# Mutations in an antibody Fv directed at an Ldh family oxidoreductase

The binder, an antibody Fv, covers a largely helical surface of an Ldh family oxidoreductase, where aliphatic side chains lie among acidic and polar ones. All structures and changes in binding described here come from prediction, not experiment.

Target sequence: MALESFKAQISLLLEEMVNQPEDQHEIQEQLREKLREMRAMGLPLPADLVELEKRLDDDFYAAGT

Starting design: VH: DVQLVESGGGLVQPGGSRKLSCAASGFTFGRTIMHWVRQAPEKGLEWVAYIIPPIDWAYYADTVKGRFTISRDNPKNTLFLQMTSLRSEDTAMYYCARQLQSRGKRQQALDVWGAGTTVTVSS VL: DIQLTQSPASLAVSLGQRVTISCRASESVYYDGTNFMQWYQQKPGQPPKLLIYAASNLQSGVPARFSGSGSGTDFSLNIHPVEEDDIAMYFCQQGLILPFTFGGGTKLEIK

Binder residues are marked HC (heavy chain) or LC (light chain) and numbered sequentially along each chain; unmarked residues belong to the target. Initially, CDR-H2 spans the target's first helix and a later one bearing Asp48 and Leu52. CDR-H3 reaches Glu15, Glu16 and Asn19, while CDR-L3 covers Ala8 and Leu12. Each round is compared with the best design so far, called the working design.

## Round 1: HC Gly104 to His, HC Lys105 to Gln, LC Tyr30 to Ser

This variant is predicted to bind much more weakly. Both CDR-H3 residues originally hydrogen-bond to Asn19 through their backbones, while LC Tyr30 has no stable contact. Replacing glycine may disturb the loop, but the variant's placement is too uncertain to tell.

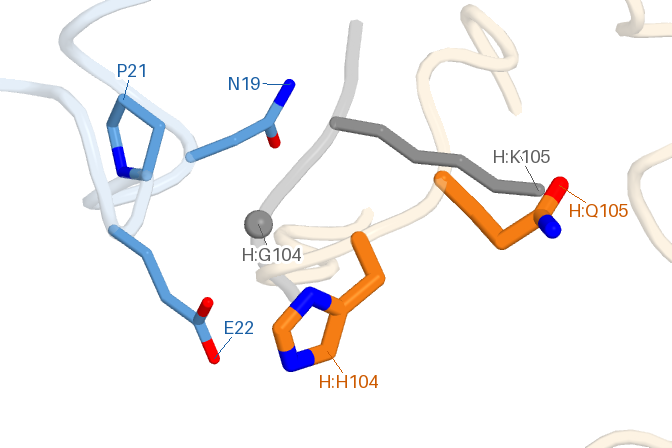
HC Gly104 to His and HC Lys105 to Gln near Asn19, Pro21 and Glu22, with old side chains gray, new ones orange and target residues blue. The close-ups each come from a single predicted structure, whose polar contacts are dashed; only those that persist from model to model count as bonds in the text.

## Round 2: HC Ile55 to Pro, HC Trp57 to Phe

The pair is predicted to bind much more weakly, and no reliable complex emerges. In the working design, HC Ile55 rests against Leu52 and Arg55, and HC Trp57 bridges the helices and hydrogen-bonds to Ser11. Proline may constrain CDR-H2 unfavorably, although the two effects cannot be separated.

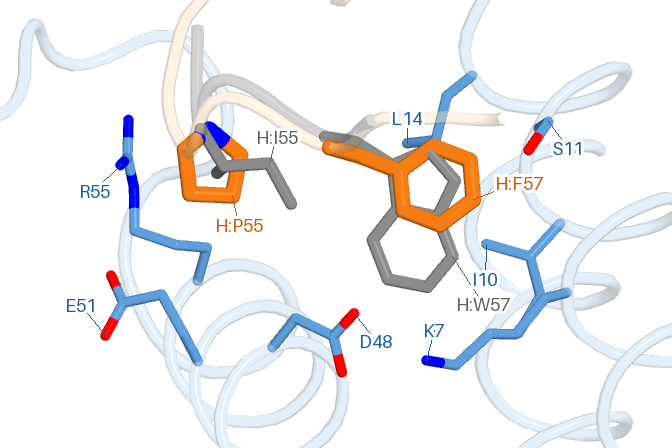
HC Trp57 to Phe and HC Ile55 to Pro, overlaid on the earlier pose near Ser11, Leu14, Asp48 and Arg55.

## Round 3: HC Tyr50 to Met, HC Ser102 to Arg

Predicted binding is far weaker, with no dependable pose. HC Tyr50 lies against Ser11 and donates a hydrogen bond to Glu15, which methionine cannot do. The bond from HC Ser102 to Asn19 uses the backbone, so arginine need not abolish it.

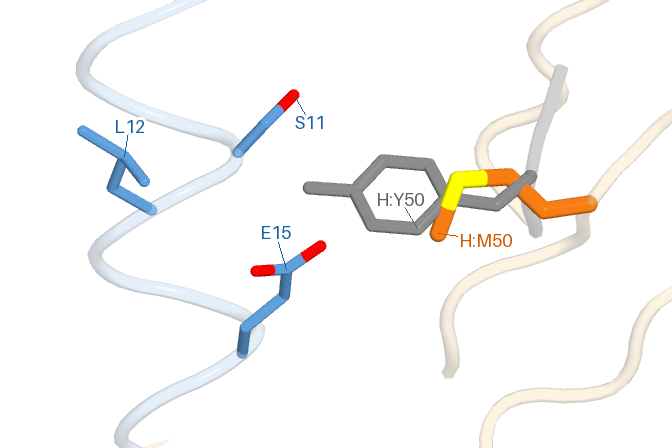
HC Tyr50 to Met beside Ser11, Leu12 and Glu15.

## Round 4: HC Tyr50 to Leu, HC Gln101 to Asp

These mutations are predicted to weaken binding greatly, leaving the pose unresolved. Leucine also lacks a donor for Glu15. Aspartate replaces a residue that only grazes Val18 and Asn19, and its charge may suit this acidic surface poorly.

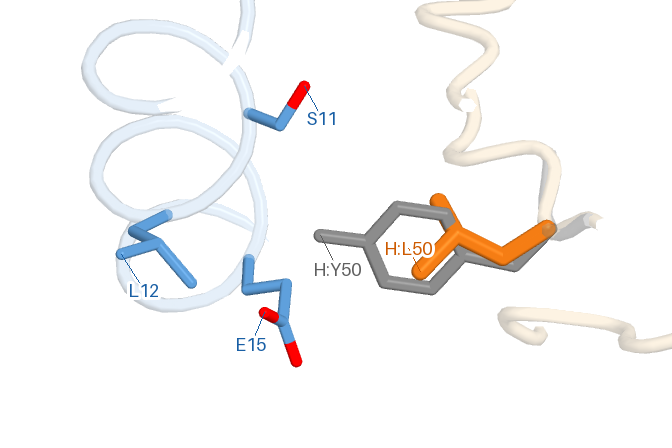
HC Tyr50 to Leu, overlaid on the earlier pose near Ser11, Leu12 and Glu15.

## Round 5: HC Tyr50 to Gln, HC Pro54 to Met, HC Ser102 to Gln

The triple mutant is predicted to bind more weakly. HC Gln50 only brushes Glu15, HC Met54 meets Val18 instead of Phe60, and HC Gln102 keeps the backbone bond to Asn19. HC Trp57 also loses its bond to Ser11. Rounds 3 to 5 suggest that this pose relies on HC Tyr50, though it is never mutated alone.

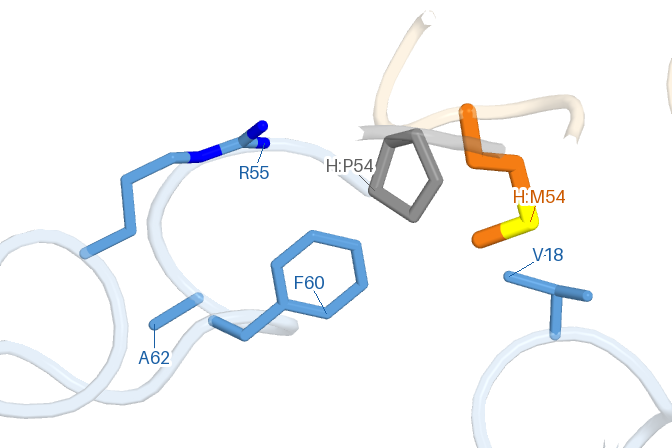
HC Pro54 to Met with Val18, Arg55, Phe60 and Ala62.

## Round 6: HC Ile52 to Phe, HC Arg103 to Thr, HC Arg106 to Pro

Much weaker binding is predicted, without a trustworthy pose. HC Ile52 fits against Ser11, Leu14 and Glu15, where a ring may be too bulky. The other mutations remove positive charge from CDR-H3, where HC Arg103 skims Asn19 and HC Arg106 lies against Glu15 and Glu16.

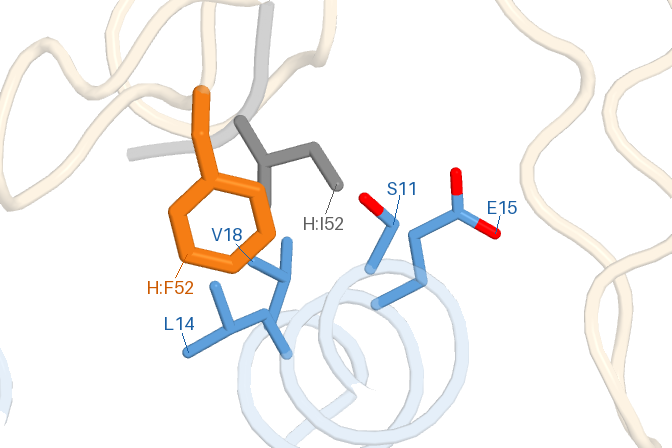
HC Ile52 to Phe among Ser11, Leu14, Glu15 and Val18.

## Round 7: HC Pro54 to Glu, LC Tyr31 to His

This design is predicted to bind far more weakly and cannot be placed reliably. Glutamate puts a charge where proline meets Phe60, plausibly a poor exchange. LC Tyr31 has no persistent target contact to lose.

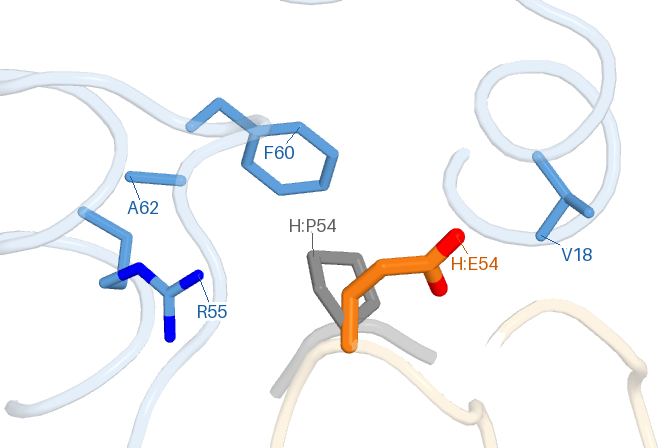
HC Pro54 to Glu, overlaid on the earlier pose near Val18, Arg55 and Phe60.

## Round 8: HC Ile52 to Phe, HC Gln101 to Thr, HC Lys105 to Glu

The combination is predicted to bind much more weakly, again with an uncertain pose. A second loss involving HC Phe52 is consistent with crowding near Leu14. However, HC Glu105 also reverses a charge near the acidic helix, and HC Thr101 alters a peripheral contact.

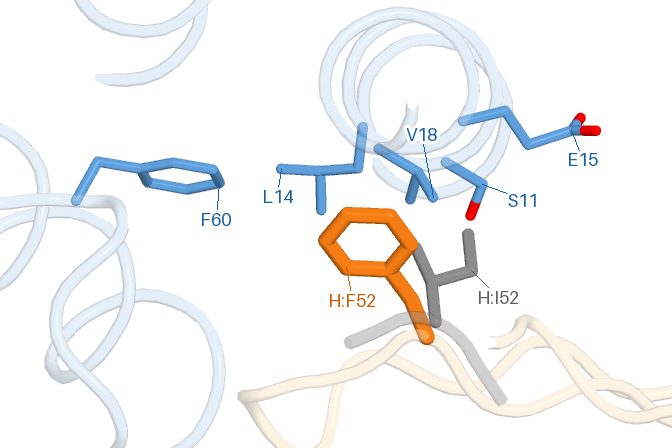
HC Ile52 to Phe, overlaid on the earlier pose near Ser11, Leu14, Glu15 and Val18.

## Round 9: HC Ile52 to Val, HC Trp57 to Phe

The variant is predicted to bind more tightly and becomes the working design. Its pose shifts: HC Val52 retains only Leu14, and HC Phe57 sits against Leu14, Asp48 and Leu52. The bonds from HC Trp57 to Ser11 and HC Tyr50 to Glu15 disappear, while HC Pro54 gains Met17 and Gln24, and HC Ile55 gains Met17. Smaller side chains seem to let CDR-H2 settle onto the nonpolar patch between the helices. HC Phe57 also appears in round 2, so its value evidently depends on its neighbors.

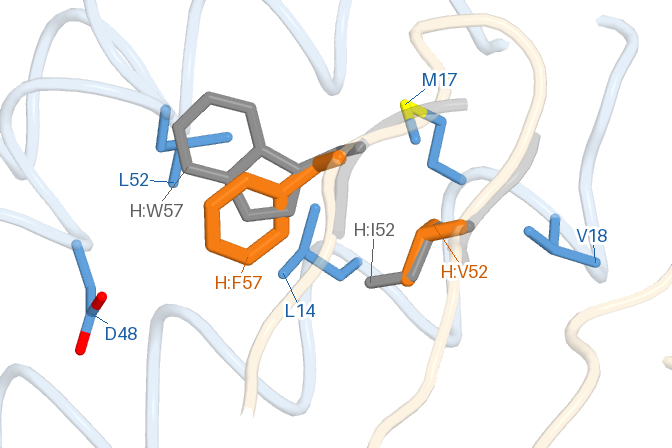
HC Trp57 to Phe and HC Ile52 to Val near Leu14, Met17, Asp48 and Leu52, with the old binder overlaid on the new pose.

## Round 10: HC Pro54 to Ala, HC Tyr59 to Ser, LC Leu96 to Asn

These mutations are predicted to bind the target much more weakly, in a different pose. HC Pro54 gives up Met17 and Gln24, HC Tyr59 gives up Asp48, and LC Leu96 gives up its packing against Ala8 and Leu12. All the replacements make only glancing contacts, so lost packing is a likely cause.

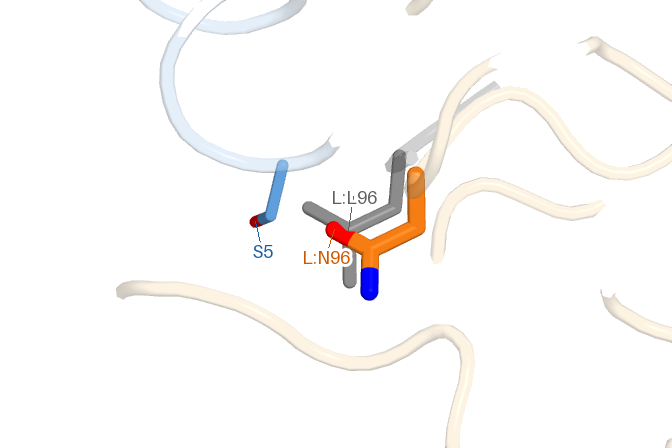
LC Leu96 to Asn near Ser5, with the old binder overlaid on the new pose.

## Round 11: HC Asp56 to Glu, HC Phe57 to Trp

Binding is predicted to be weaker. HC Glu56 loses a marginal contact with Arg55. Tryptophan regains its original contacts, including the Ser11 bond, and the pose shifts: HC Tyr50 bonds to Glu15 again, while HC Pro54 and HC Ile55 leave Met17. Since HC Val52 remains, ring size at HC position 57 probably steers the pose.

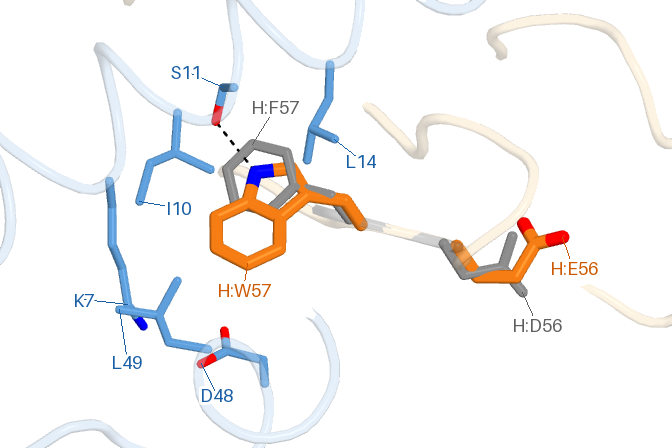
HC Phe57 to Trp and HC Asp56 to Glu near Lys7, Ser11, Leu14 and Asp48, with the old binder overlaid on the new pose.

## Round 12: HC Ile33 to Val, HC Gly104 to Ser

Predicted binding is essentially unchanged, and neither mutation is kept. In CDR-H1, valine reaches Val18 as isoleucine does. Serine loses only a faint contact with Gln20, and small gains by nearby arginines bring no net benefit.

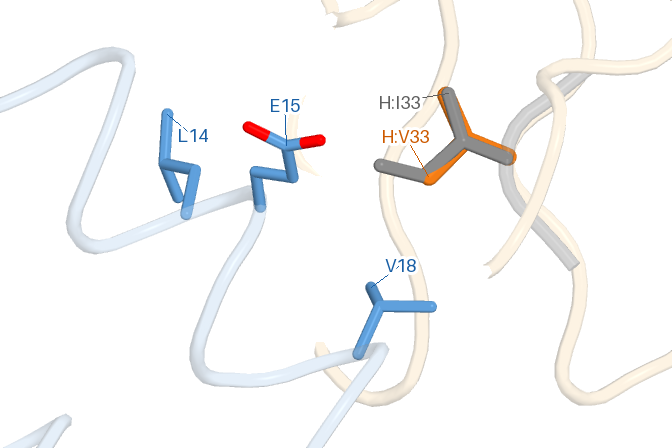
HC Ile33 to Val beside Leu14, Glu15 and Val18.

## Round 13: HC Gln99 to His, HC Ser102 to Lys, HC Gln108 to Asn

This CDR-H3 variant is predicted to bind more tightly, and all three mutations join the working design. HC His99 turns a marginal contact with Glu15 into packing and a hydrogen bond. HC Lys102 forms a backbone bond to Asn19, which serine only grazes. HC Asn108 keeps its backbone bond to Glu15 but loses the Ser11 bond. Better pairing of the Glu15 carboxylate may explain the gain, though no mutation is isolated.

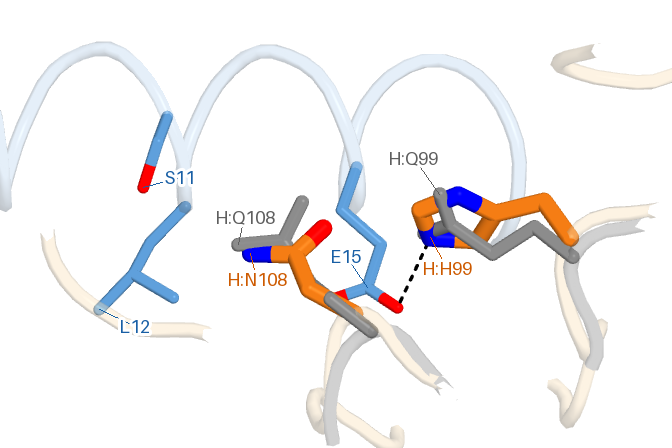
HC Gln108 to Asn and HC Gln99 to His with Ser11, Leu12 and Glu15.

## Round 14: HC Phe57 to Tyr, LC Leu98 to Val

The double mutant is predicted to bind far more weakly. Tyrosine hydrogen-bonds to the Asp48 backbone but loses Glu51, and the salt bridge between framework HC Lys65 and Asp48 breaks. LC Val98 withdraws from close contact with Ser11. Either mutation could be responsible.

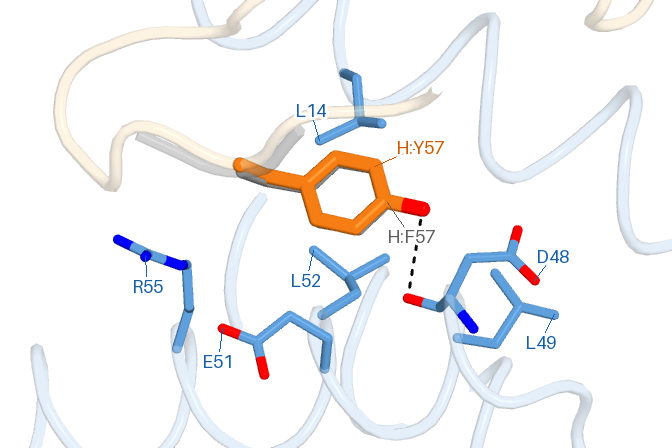
HC Phe57 to Tyr among Leu14, Asp48, Glu51 and Leu52.

## Round 15: HC Pro54 to Gly, LC Tyr30 to Ser

The variant is predicted to bind about as tightly as the working design and is not retained. Glycine abandons Met17 and Gln24, suggesting that these proline contacts are dispensable, or offset by a new backbone bond from HC Asp56 to Arg55. LC position 30 stays clear of the target.

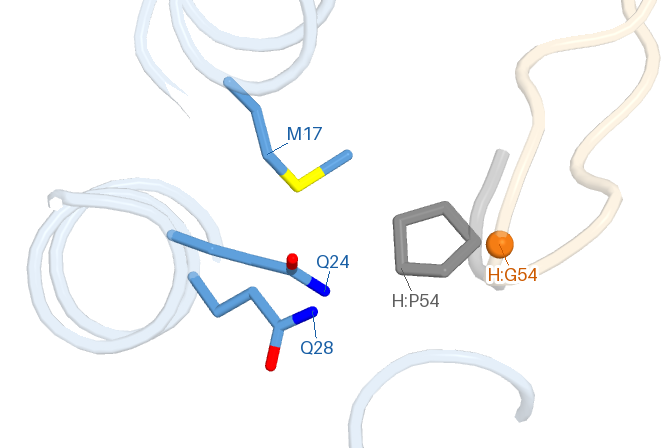
HC Pro54 to Gly near Met17, Gln24 and Gln28.

## Round 16: HC Asp56 to Asn, LC Phe36 to Tyr

No appreciable change in binding is predicted, so the working design stands. HC position 56 remains at the fringe of Arg55, and either ring at LC position 36 covers Leu12. Neither the charge nor the hydroxyl appears important.

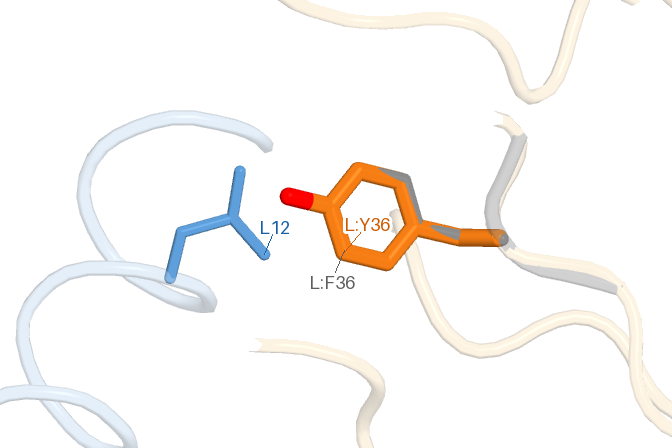
LC Phe36 to Tyr against Leu12.

## Round 17: HC Gly104 to Ile, LC Val29 to Ile, LC Tyr31 to Phe

Tighter binding is predicted, and the three mutations are carried forward. LC Phe31 covers Gln9 and Leu12 as tyrosine does, LC Ile29 makes no lasting contact, and HC Ile104 only skims Gln20. Elsewhere, HC Arg103 gains a backbone bond to Gln20 and LC Ile97 reaches Glu4, while HC Lys105 loses its bond to Asn19. The mutated residues' own contacts do not explain the gain, which may reflect loop adjustments.

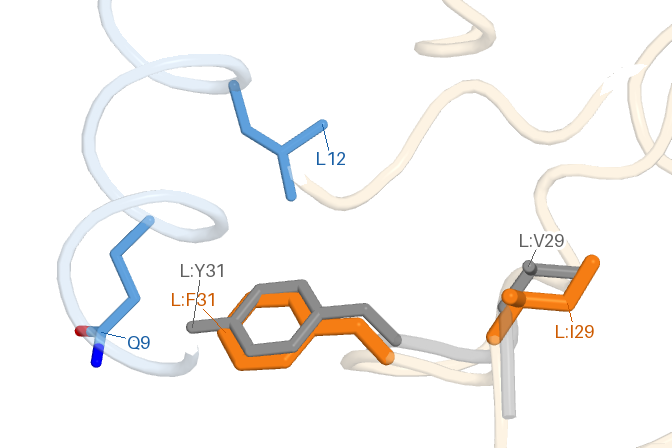
LC Tyr31 to Phe and LC Val29 to Ile near Gln9 and Leu12.

## Round 18: HC Phe57 to Tyr, HC Arg106 to Pro

This pair is predicted to bind much more weakly and is discarded. Proline keeps contact with Leu12 but forfeits the salt bridge to Glu16. Tyrosine again bonds to the Asp48 backbone as HC Lys65 loses contact there, and backbone bonds to Gln20 and Ser11 also vanish. The repeat suggests that the hydroxyl disturbs this site, although the proline may contribute.

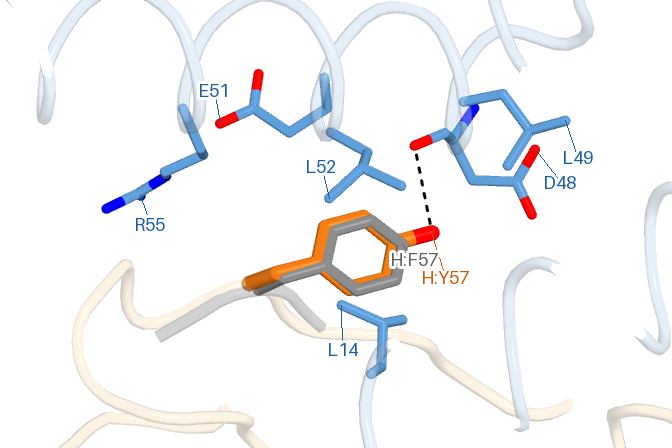
HC Phe57 to Tyr with Leu14, Asp48, Glu51, Leu52 and Arg55.

## The resulting design

The best design combines the mutations of rounds 9, 13 and 17. It is predicted to bind much more tightly than the starting Fv, with a confidently modelled interface.

Final design: VH: DVQLVESGGGLVQPGGSRKLSCAASGFTFGRTIMHWVRQAPEKGLEWVAYIVPPIDFAYYADTVKGRFTISRDNPKNTLFLQMTSLRSEDTAMYYCARHLQKRIKRQNALDVWGAGTTVTVSS VL: DIQLTQSPASLAVSLGQRVTISCRASESIYFDGTNFMQWYQQKPGQPPKLLIYAASNLQSGVPARFSGSGSGTDFSLNIHPVEEDDIAMYFCQQGLILPFTFGGGTKLEIK

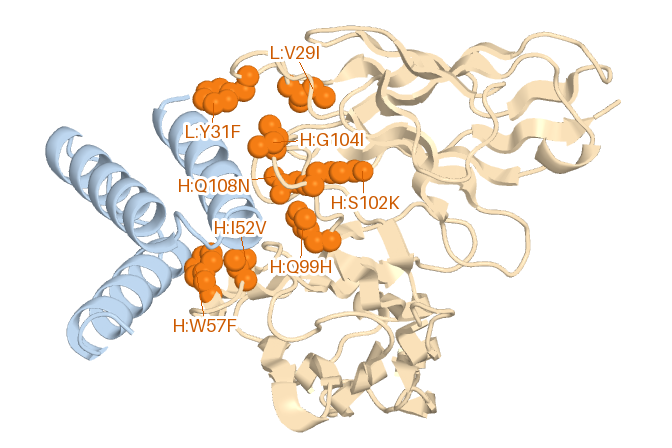
The whole final complex, with the target pale blue, the binder pale orange and side chains that differ from the start as orange spheres.

## What the target wants from a binder

The predictions favor compact nonpolar side chains on the patch formed by Leu14, Met17, Val18 and Leu52: HC Val52, HC Ile55 and HC Phe57, with isoleucine or valine at HC position 33. Around Ala8 and Leu12, they favor aliphatic LC Leu96 and aromatic rings at LC positions 31 and 36, with LC Leu98 beside Ser11.

The acidic residues appear to need donors and positive charge. HC His99, HC Gln107 and HC Asn108 engage Glu15, while HC Arg106, HC Arg103 and HC Lys65 form salt bridges with Glu16, Glu22 and Asp48, respectively. The CDR-H3 backbone secures Asn19 and Gln20.

The predictions argue against phenylalanine at HC position 52, tryptophan or tyrosine at HC position 57, proline at HC positions 55 and 106, and added acids in CDR-H3. Because every round combines mutations, these preferences for individual residues remain inferences.